Binder variants against the biotin carboxyl carrier protein of acetyl-CoA carboxylase

The target is the biotin carboxyl carrier protein of acetyl-CoA carboxylase from an unclassified Candidatus Omnitrophota bacterium, possibly a single domain of it.

Target sequence: MNIKEIKEVINLMNDNGLTEIELEKDGLKIRLVKGREGMIETSVLDRGAEKAIPASSVRQMQSEQAAALVKSKNLEIKSPMVGTFYASPSPDAPPFVKVGDNVALGQVVCIIEAMKLMNEIKSEIKGKVAAVLVENADPVEFSQTLFLVEPV

Starting binder, 93 residues: SPSIKEQLLALIEETEKIMKEVGIDEETFKSLQKTKKLAEEKPEEELNEAFDNFYDDVQALIAFLKEKGDKESLAEARKLAMKRAFLIRRYNQ

Structure prediction before any mutation:
């Protein structure tokens, strides 16, 4: 896909209020998520701009680009509010999710305490948890990234 | 398993012990003592005020521990914050 096509897809997302769109062409998978467009767009540009190369180089590049695409395809679960982060349903319980776990749409992944209220945060993304970026009792800000999720 | 009131009183006593160990100011300590008495006097259905007061009492201790800033004090503050938050969640369920 070229840059013009990507810009048209981004405009479509904005015009229709979409938060996520996924395209697949010629073994290249492009996933656009609001707030992550720079990473996805950078990965597509690097791959698309260099596709006229020998077969042996293509094999090496495809392996390296697959690793880069996995990294650039990580989506974020962000805090919807200012508060205090808790990874577990109780002090002695295991976390709701940990690195390597699969997370489903609507699955509770953490709690944010705000104004003495405990707010369950549900994932809007289906995938595998790639990283947990905050610790129990850490303060968090609005839109702060809490988790990185590799989409499935 | 212990009732919500029993768990609140146990956590109040744990908080009191820590306040004594770290040398908390007299006013903060007296506030916790008032909260403890309130929690003892009220039946389990009427613990809203005791929980509200306890929230603030623990917050004062957490602030004190964070100002000390050493590794042990910060770990204690984190544990207290979690125990308080999850007990309140159970109470409100």
């Amino acid at each position: 896909m070229n840059i013009k096509e990507i810009k048209e897809v981004i405009n479509l997302m904005n015009d229709n209020g979409l938060t996520e769109i996924e395209l697949e062409k010629d073994g290249l998978k492009i996933r656009l998520v609001k707030g992550r467009e720079g990473m996805i767009e950078t990965s597509v540009l690097d791959r698309g701009a260099e596709k006229a190369i020998p077969a042996s180089s293509v094999r090496q590049m495809q392996s390296e680009q697959a690793a880069a695409l996995v990294k650039s395809k990580n989506l974020e679960i962000k805090s919807p509010m200012v508060g205090t982060f808790y990874a577990s349903p109780s002090p002695d319980a295991p976390p709701f999710v940990k690195v390597g776990d699969n997370v489903a749409l609507g699955q509770v992944v953490c709690i944010i305490e705000a104004m003495k209220l405990m707010n369950e945060i549900k994932s809007e993304i289906k995938g595998k948890v790639a990283a947990v970026l905050v610790e129990n009792a850490d303060p968090v800000e609005f839109s702060q990234t809490l988790f990185l999720v590799e989409p499935v | 398993s212990p009732s919500i009131k029993e768990q609140l009183l146990a956590l109040i006593e744990e908080t009191e012990k820590i306040m004594k160990e770290v040398g908390i100011d007299e006013e903060t300590f007296k506030s916790l003592q008032k909260t403890k008495k309130l929690a003892e006097e009220k039946p389990e259905e009427e613990l809203n005020e005791a929980f509200d007061n306890f929230y603030d009492d623990v917050q004062a201790l957490i602030a004190f521990l964070k100002e000390k800033g050493d590794k042990e004090s910060l770990a204690e503050a984190r544990k207290l914050a979690m125990k308080r938050a999850f007990l309140i969640r159970r109470y409100n369920q």

All structures and outcomes here are computed from modelled interfaces; nothing has been measured in the laboratory.

The first variant is I88L, a swap on the binder's fourth helix. It is a better predicted binder than the starting design and becomes the parent. The starting design has no reliable modelled placement on the target, so there are no old contacts to compare. In the variant, the binder's Leu88 lies against the target's Lys116, a loop residue. Isoleucine and leucine are equally greasy and differ only in where the side chain branches, so the gain may be a matter of shape, though the one contact seen doesn't prove it.

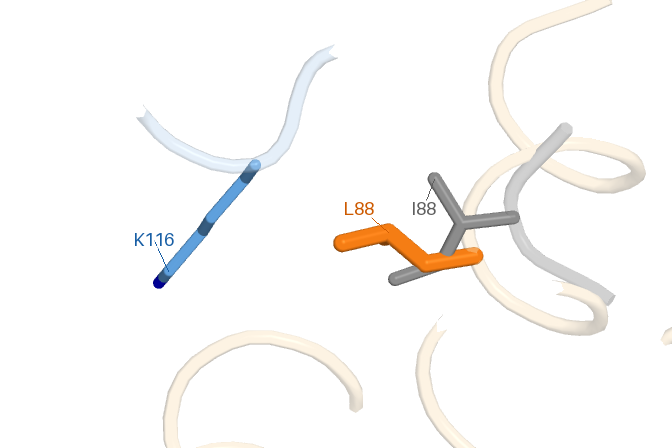
Close-up of I88L with the target's Lys116; the old side chain is gray, the new one orange and the target's residues blue. Each close-up shows one of several predicted models, with close polar atoms joined by dashes; the text follows the consensus of the predictions, so the two can differ.

Next comes M82N, also on the fourth helix. Predicted binding is weaker, and the I88L design remains the parent. There, the binder's Met82 rests against three target residues: Tyr86 on a strand, and Pro91 and Asn136 in loops. With Asn82 the model no longer settles on a dependable pose, so no replacement contacts can be read. A likely reason is polarity: asparagine is shorter and much less greasy than methionine, and so a poorer partner for a tyrosine ring and a proline.

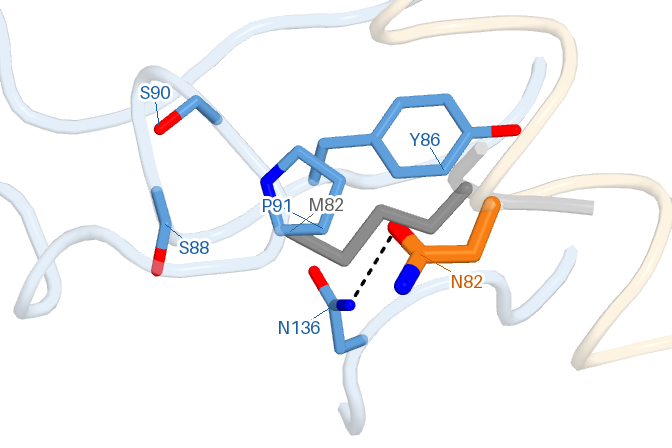
Close-up of M82N with the target's Tyr86, Ser88, Ser90, Pro91 and Asn136.

K83R changes the neighboring residue on the same helix. The variant is about as good a predicted binder as the parent, which is kept. Lys83 of the binder lies along the target's Pro91, and Arg83 does the same. Both side chains are long and positively charged, with a carbon-rich stem that can rest on a proline, which probably explains why the exchange makes so little difference.

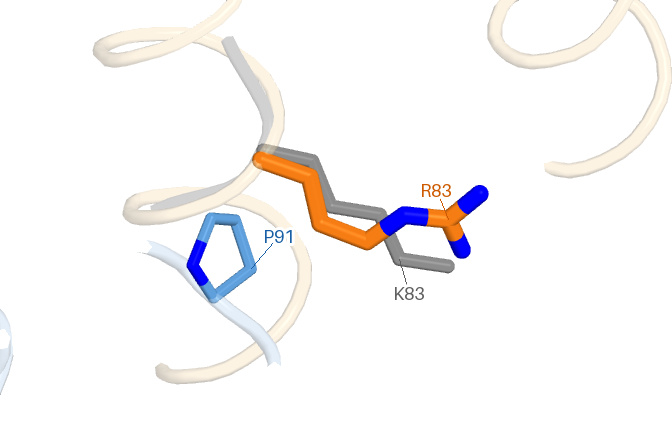
Close-up of K83R with the target's Pro91.

A85P puts a proline into the fourth helix. It is a far poorer predicted binder, and the parent stands. Ala85 is a small residue tucked against the target's Tyr86 and Met118, both on strands. With Pro85 no trustworthy pose is left. Proline fits badly in the middle of a helix, so the swap probably disturbs the helix itself, and with it the neighboring side chains that face the target.

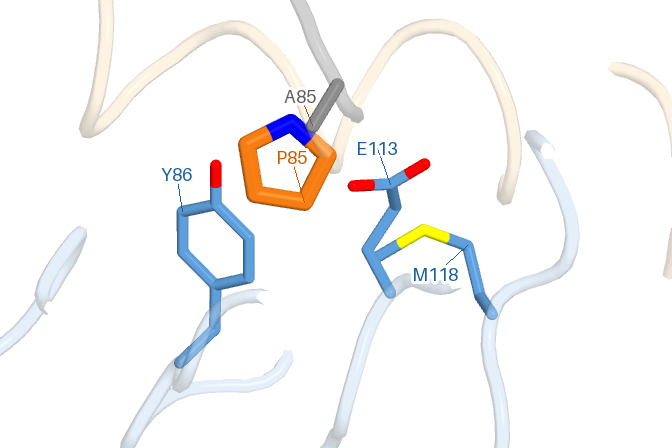
Close-up of A85P with the target's Tyr86, Glu113 and Met118.

F86N replaces the aromatic residue one step further along. The variant is a poorer predicted binder and isn't carried forward. In the parent, the binder's Phe86 has the widest set of contacts of any residue changed so far: it touches the target's Tyr86, Ile111 and Met118 on strands and Pro89, Ser90 and Pro91 in a loop. Asn86 leaves the complex without a confident placement. The probable cause is the loss of a large, greasy ring from a mostly nonpolar patch, where a small polar side chain has little to offer.

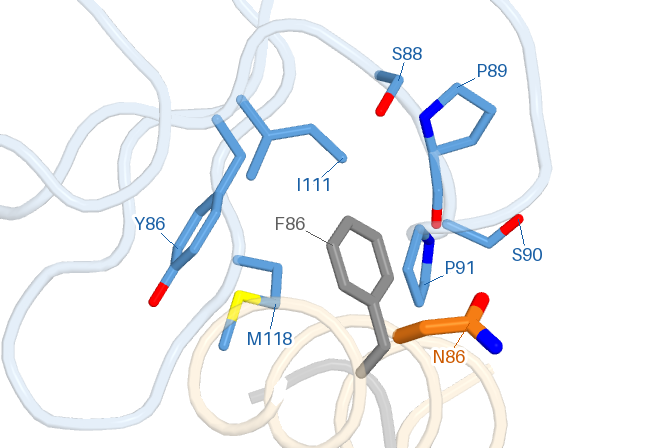
Close-up of F86N with the target's Tyr86, Ser88, Pro89, Ser90, Pro91, Ile111 and Met118.

D52I moves to the third helix. Predicted binding is weaker, and the parent stays in place. Asp52 of the binder forms a salt bridge with the target's Lys116, the same lysine that Leu88 touches. With Ile52 the pose is no longer dependable. Isoleucine carries no charge and can't pair with a lysine, so the missing salt bridge is the natural suspect.

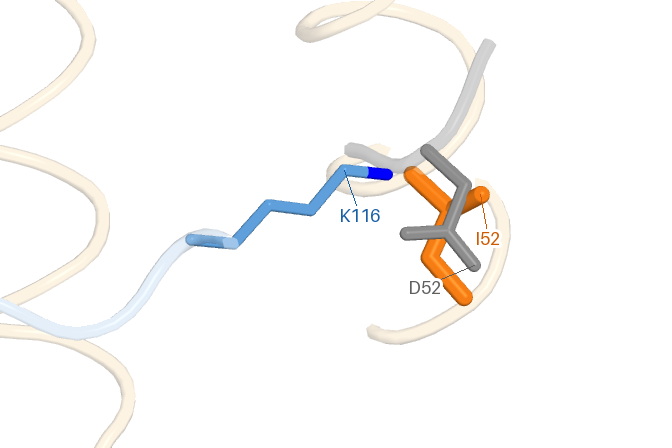
Close-up of D52I with the target's Lys116.

A85V returns to position 85, this time with a side chain that suits the greasy surroundings. It is still a poorer predicted binder than the parent, which is retained. Ala85 sits against the target's Tyr86 and Met118, and the model with Val85 gives no pose to rely on. Valine is only slightly larger than alanine, but it is branched close to the backbone. Lack of room for the extra bulk is a reasonable inference, though without a firm pose no clash can be shown.

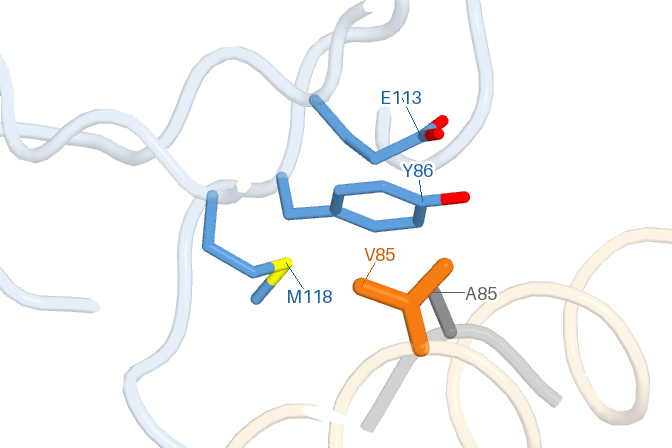
Close-up of A85V with the target's Tyr86, Glu113 and Met118.

K83L revisits position 83 with a greasy, uncharged residue. This variant comes out as a poorer predicted binder, and the parent is unchanged. Lys83 lies on the target's Pro91, a contact that leucine might be expected to keep, yet the model finds no secure pose. Since arginine is tolerated here, the positive charge may matter, even though no salt bridge is seen for Lys83.

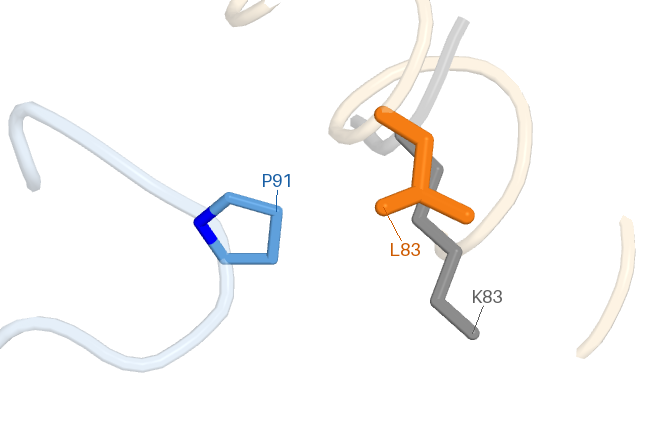
Close-up of K83L with the target's Pro91.

R89V takes a charged residue off the fourth helix. Predicted binding is weaker than in the parent, which is kept. Arg89 of the binder does two things: it lies against the target's Met118 and forms a salt bridge with the target's Glu120. Val89 brings no confident pose. Valine could in principle still touch a methionine, but it is short and has no charge to offer a glutamate, and that loss is the likeliest explanation.

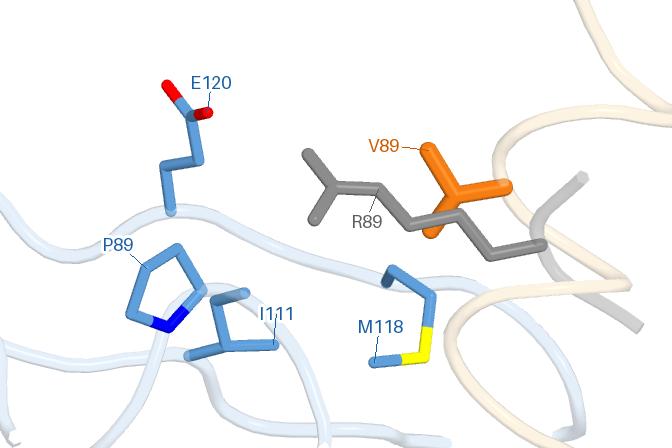
Close-up of R89V with the target's Pro89, Ile111, Met118 and Glu120.

F86L tests position 86 again, now with a side chain that is greasy but not aromatic. The variant is a far poorer predicted binder, and the parent remains. Phe86 spans the target's Tyr86, Pro89, Ser90, Pro91, Ile111 and Met118; with Leu86 the modelled complex has no firm placement. Leucine and asparagine both lack the broad, flat ring, so the ring itself is probably what this patch needs. The contacts don't explain why leucine does worse than asparagine.

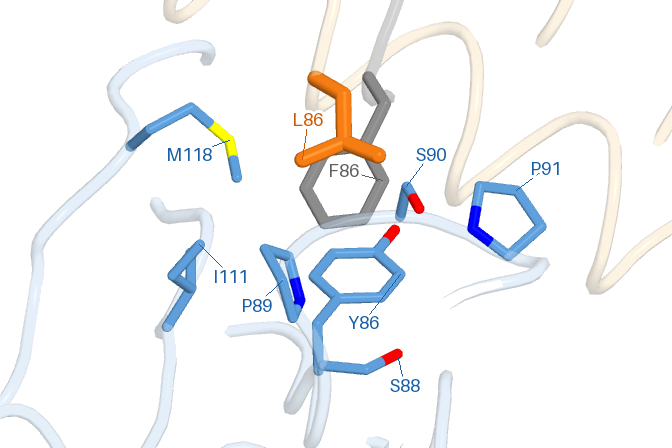
Close-up of F86L with the target's Tyr86, Ser88, Pro89, Ser90, Pro91, Ile111 and Met118.

Y55R is a swap on the third helix. It gives a poorer predicted binder, so the parent is still the I88L design. Tyr55 of the binder hydrogen-bonds to the target's Glu113, on a strand, and lies against Lys116. Arg55 yields no reliable pose. Arginine might look attractive beside a glutamate, but it would also put a second positive charge near Lys116, and that repulsion may be part of the trouble.

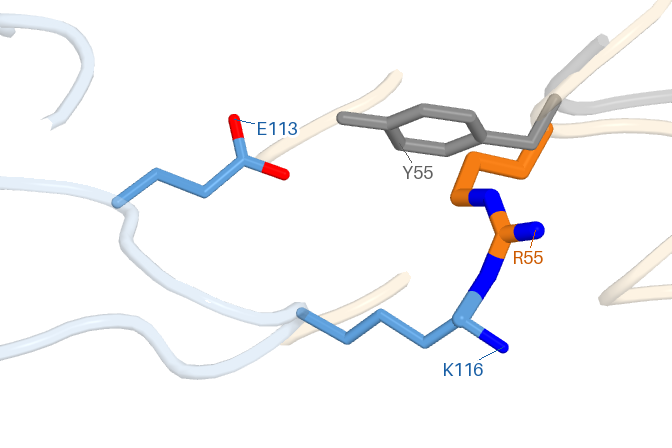
Close-up of Y55R with the target's Glu113 and Lys116.

K83M offers position 83 a long, flexible, uncharged side chain. Once more the variant is a poorer predicted binder, and the parent is kept. Lys83 rests on the target's Pro91, while Met83 comes without a dependable pose. Methionine is close to lysine in length, so length alone doesn't seem to be enough. Together with arginine and leucine at this position, the result again points to the positive charge.

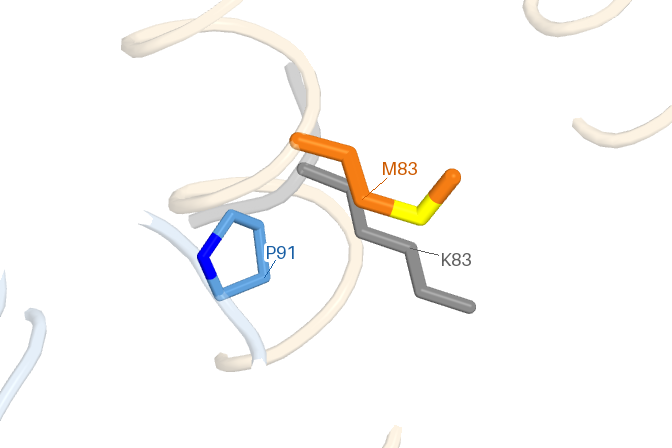
Close-up of K83M with the target's Pro91.

Q59H is on the third helix, at a position with no steady target contact in the parent. The variant is a far better predicted binder and becomes the new parent. His59 of the binder hydrogen-bonds to the backbone of the target's Ala137. Other contacts change too. The binder's Tyr55 gives up Glu113 and Lys116 and hydrogen-bonds to Thr84 instead, Lys66 gains a salt bridge with Asp138, and Lys79 gains one with Asp92, while Arg78 no longer rests on Ala137. The new hydrogen bond and the two new charge pairs probably all contribute, but this single swap can't show how much each is worth.

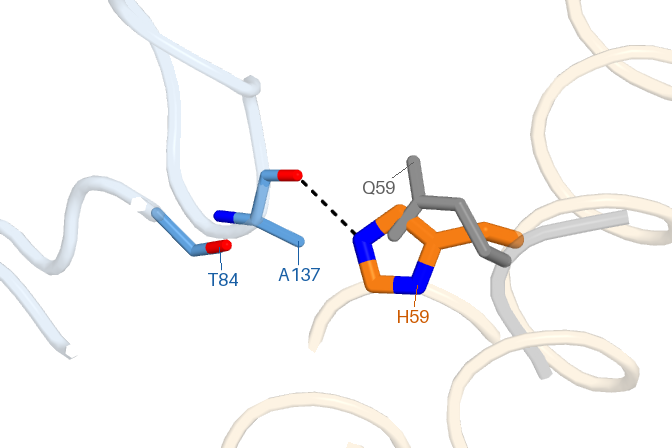
Close-up of Q59H with the target's Thr84 and Ala137, the old binder laid onto the new pose.

A81S adds one hydroxyl group on the fourth helix. It is a far poorer predicted binder, and the Q59H design stays the parent. Ala81 makes only slight contact with the target's Tyr86 and Ala137. Ser81 hydrogen-bonds to Tyr86 through both its side chain and its backbone. Elsewhere, the binder's Tyr55 goes back to Glu113 and Lys116 and loses Thr84, Phe86 touches the target's Tyr86, and the salt bridges from Lys66 to Asp138 and from Lys79 to Asp92 disappear. Losing two charge pairs may well outweigh the new hydrogen bonds.

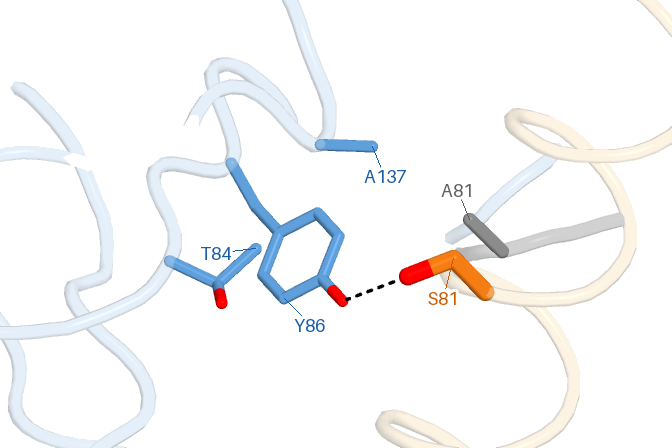
Close-up of A81S with the target's Thr84, Tyr86 and Ala137.

R89Y brings an aromatic residue to position 89. Predicted binding is weaker, and the parent is retained. In this parent, Arg89 lies against the target's Met118, and Tyr89 does so too, so the listed contact doesn't account for the drop. Like valine, tyrosine lacks arginine's positive charge, which may be what is missed on a surface with several acidic residues.

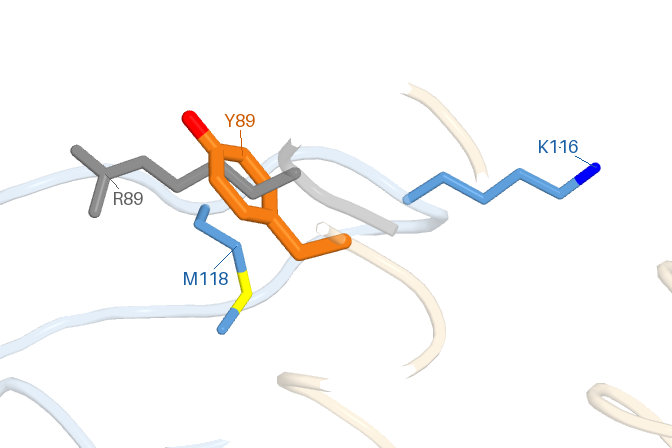
Close-up of R89Y with the target's Lys116 and Met118.

The overall best is the parent that carries I88L/Q59H, a far better predicted binder than the starting design.

Best design: SPSIKEQLLALIEETEKIMKEVGIDEETFKSLQKTKKLAEEKPEEELNEAFDNFYDDVHALIAFLKEKGDKESLAEARKLAMKRAFLLRRYNQ

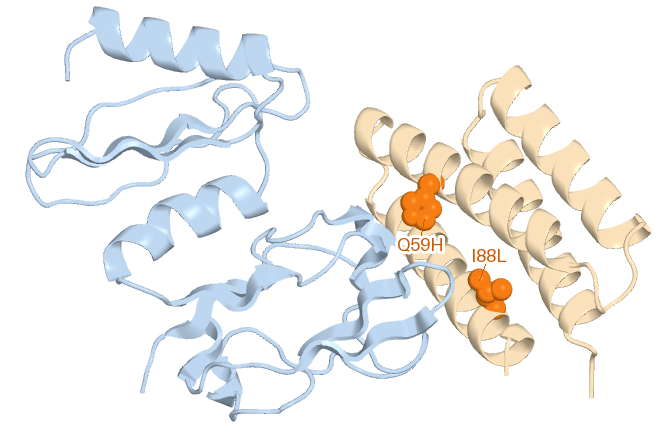
The whole complex, with the target pale blue, the binder pale orange and the side chains that differ from the start shown as orange spheres.

What does this target want from a binder? The predictions favor a greasy center on the fourth helix, ringed by charges that match the target's own. Position 86 needs phenylalanine, set among Pro89, Ser90, Pro91, Ile111 and Met118; neither a polar residue nor leucine replaces it. Position 82 favors methionine over asparagine, and position 85 favors a residue as small as alanine, with proline especially to be avoided. Position 88 favors leucine over isoleucine, though the reason is unclear.

Around that center, a positive charge appears useful at 83, where lysine and arginine are about equal, and at 89, where arginine beats both valine and tyrosine. An acid at 52 suits Lys116. Tyrosine is preferred to arginine at 55, and histidine to glutamine at 59. Lys66, Lys79, Arg78 and Arg84 pair with acidic target residues in the best model, but none was changed directly, so their importance is inferred. Position 81 is a warning: a swap that adds local hydrogen bonds can still cost contacts elsewhere, so the whole interface needs checking after every change.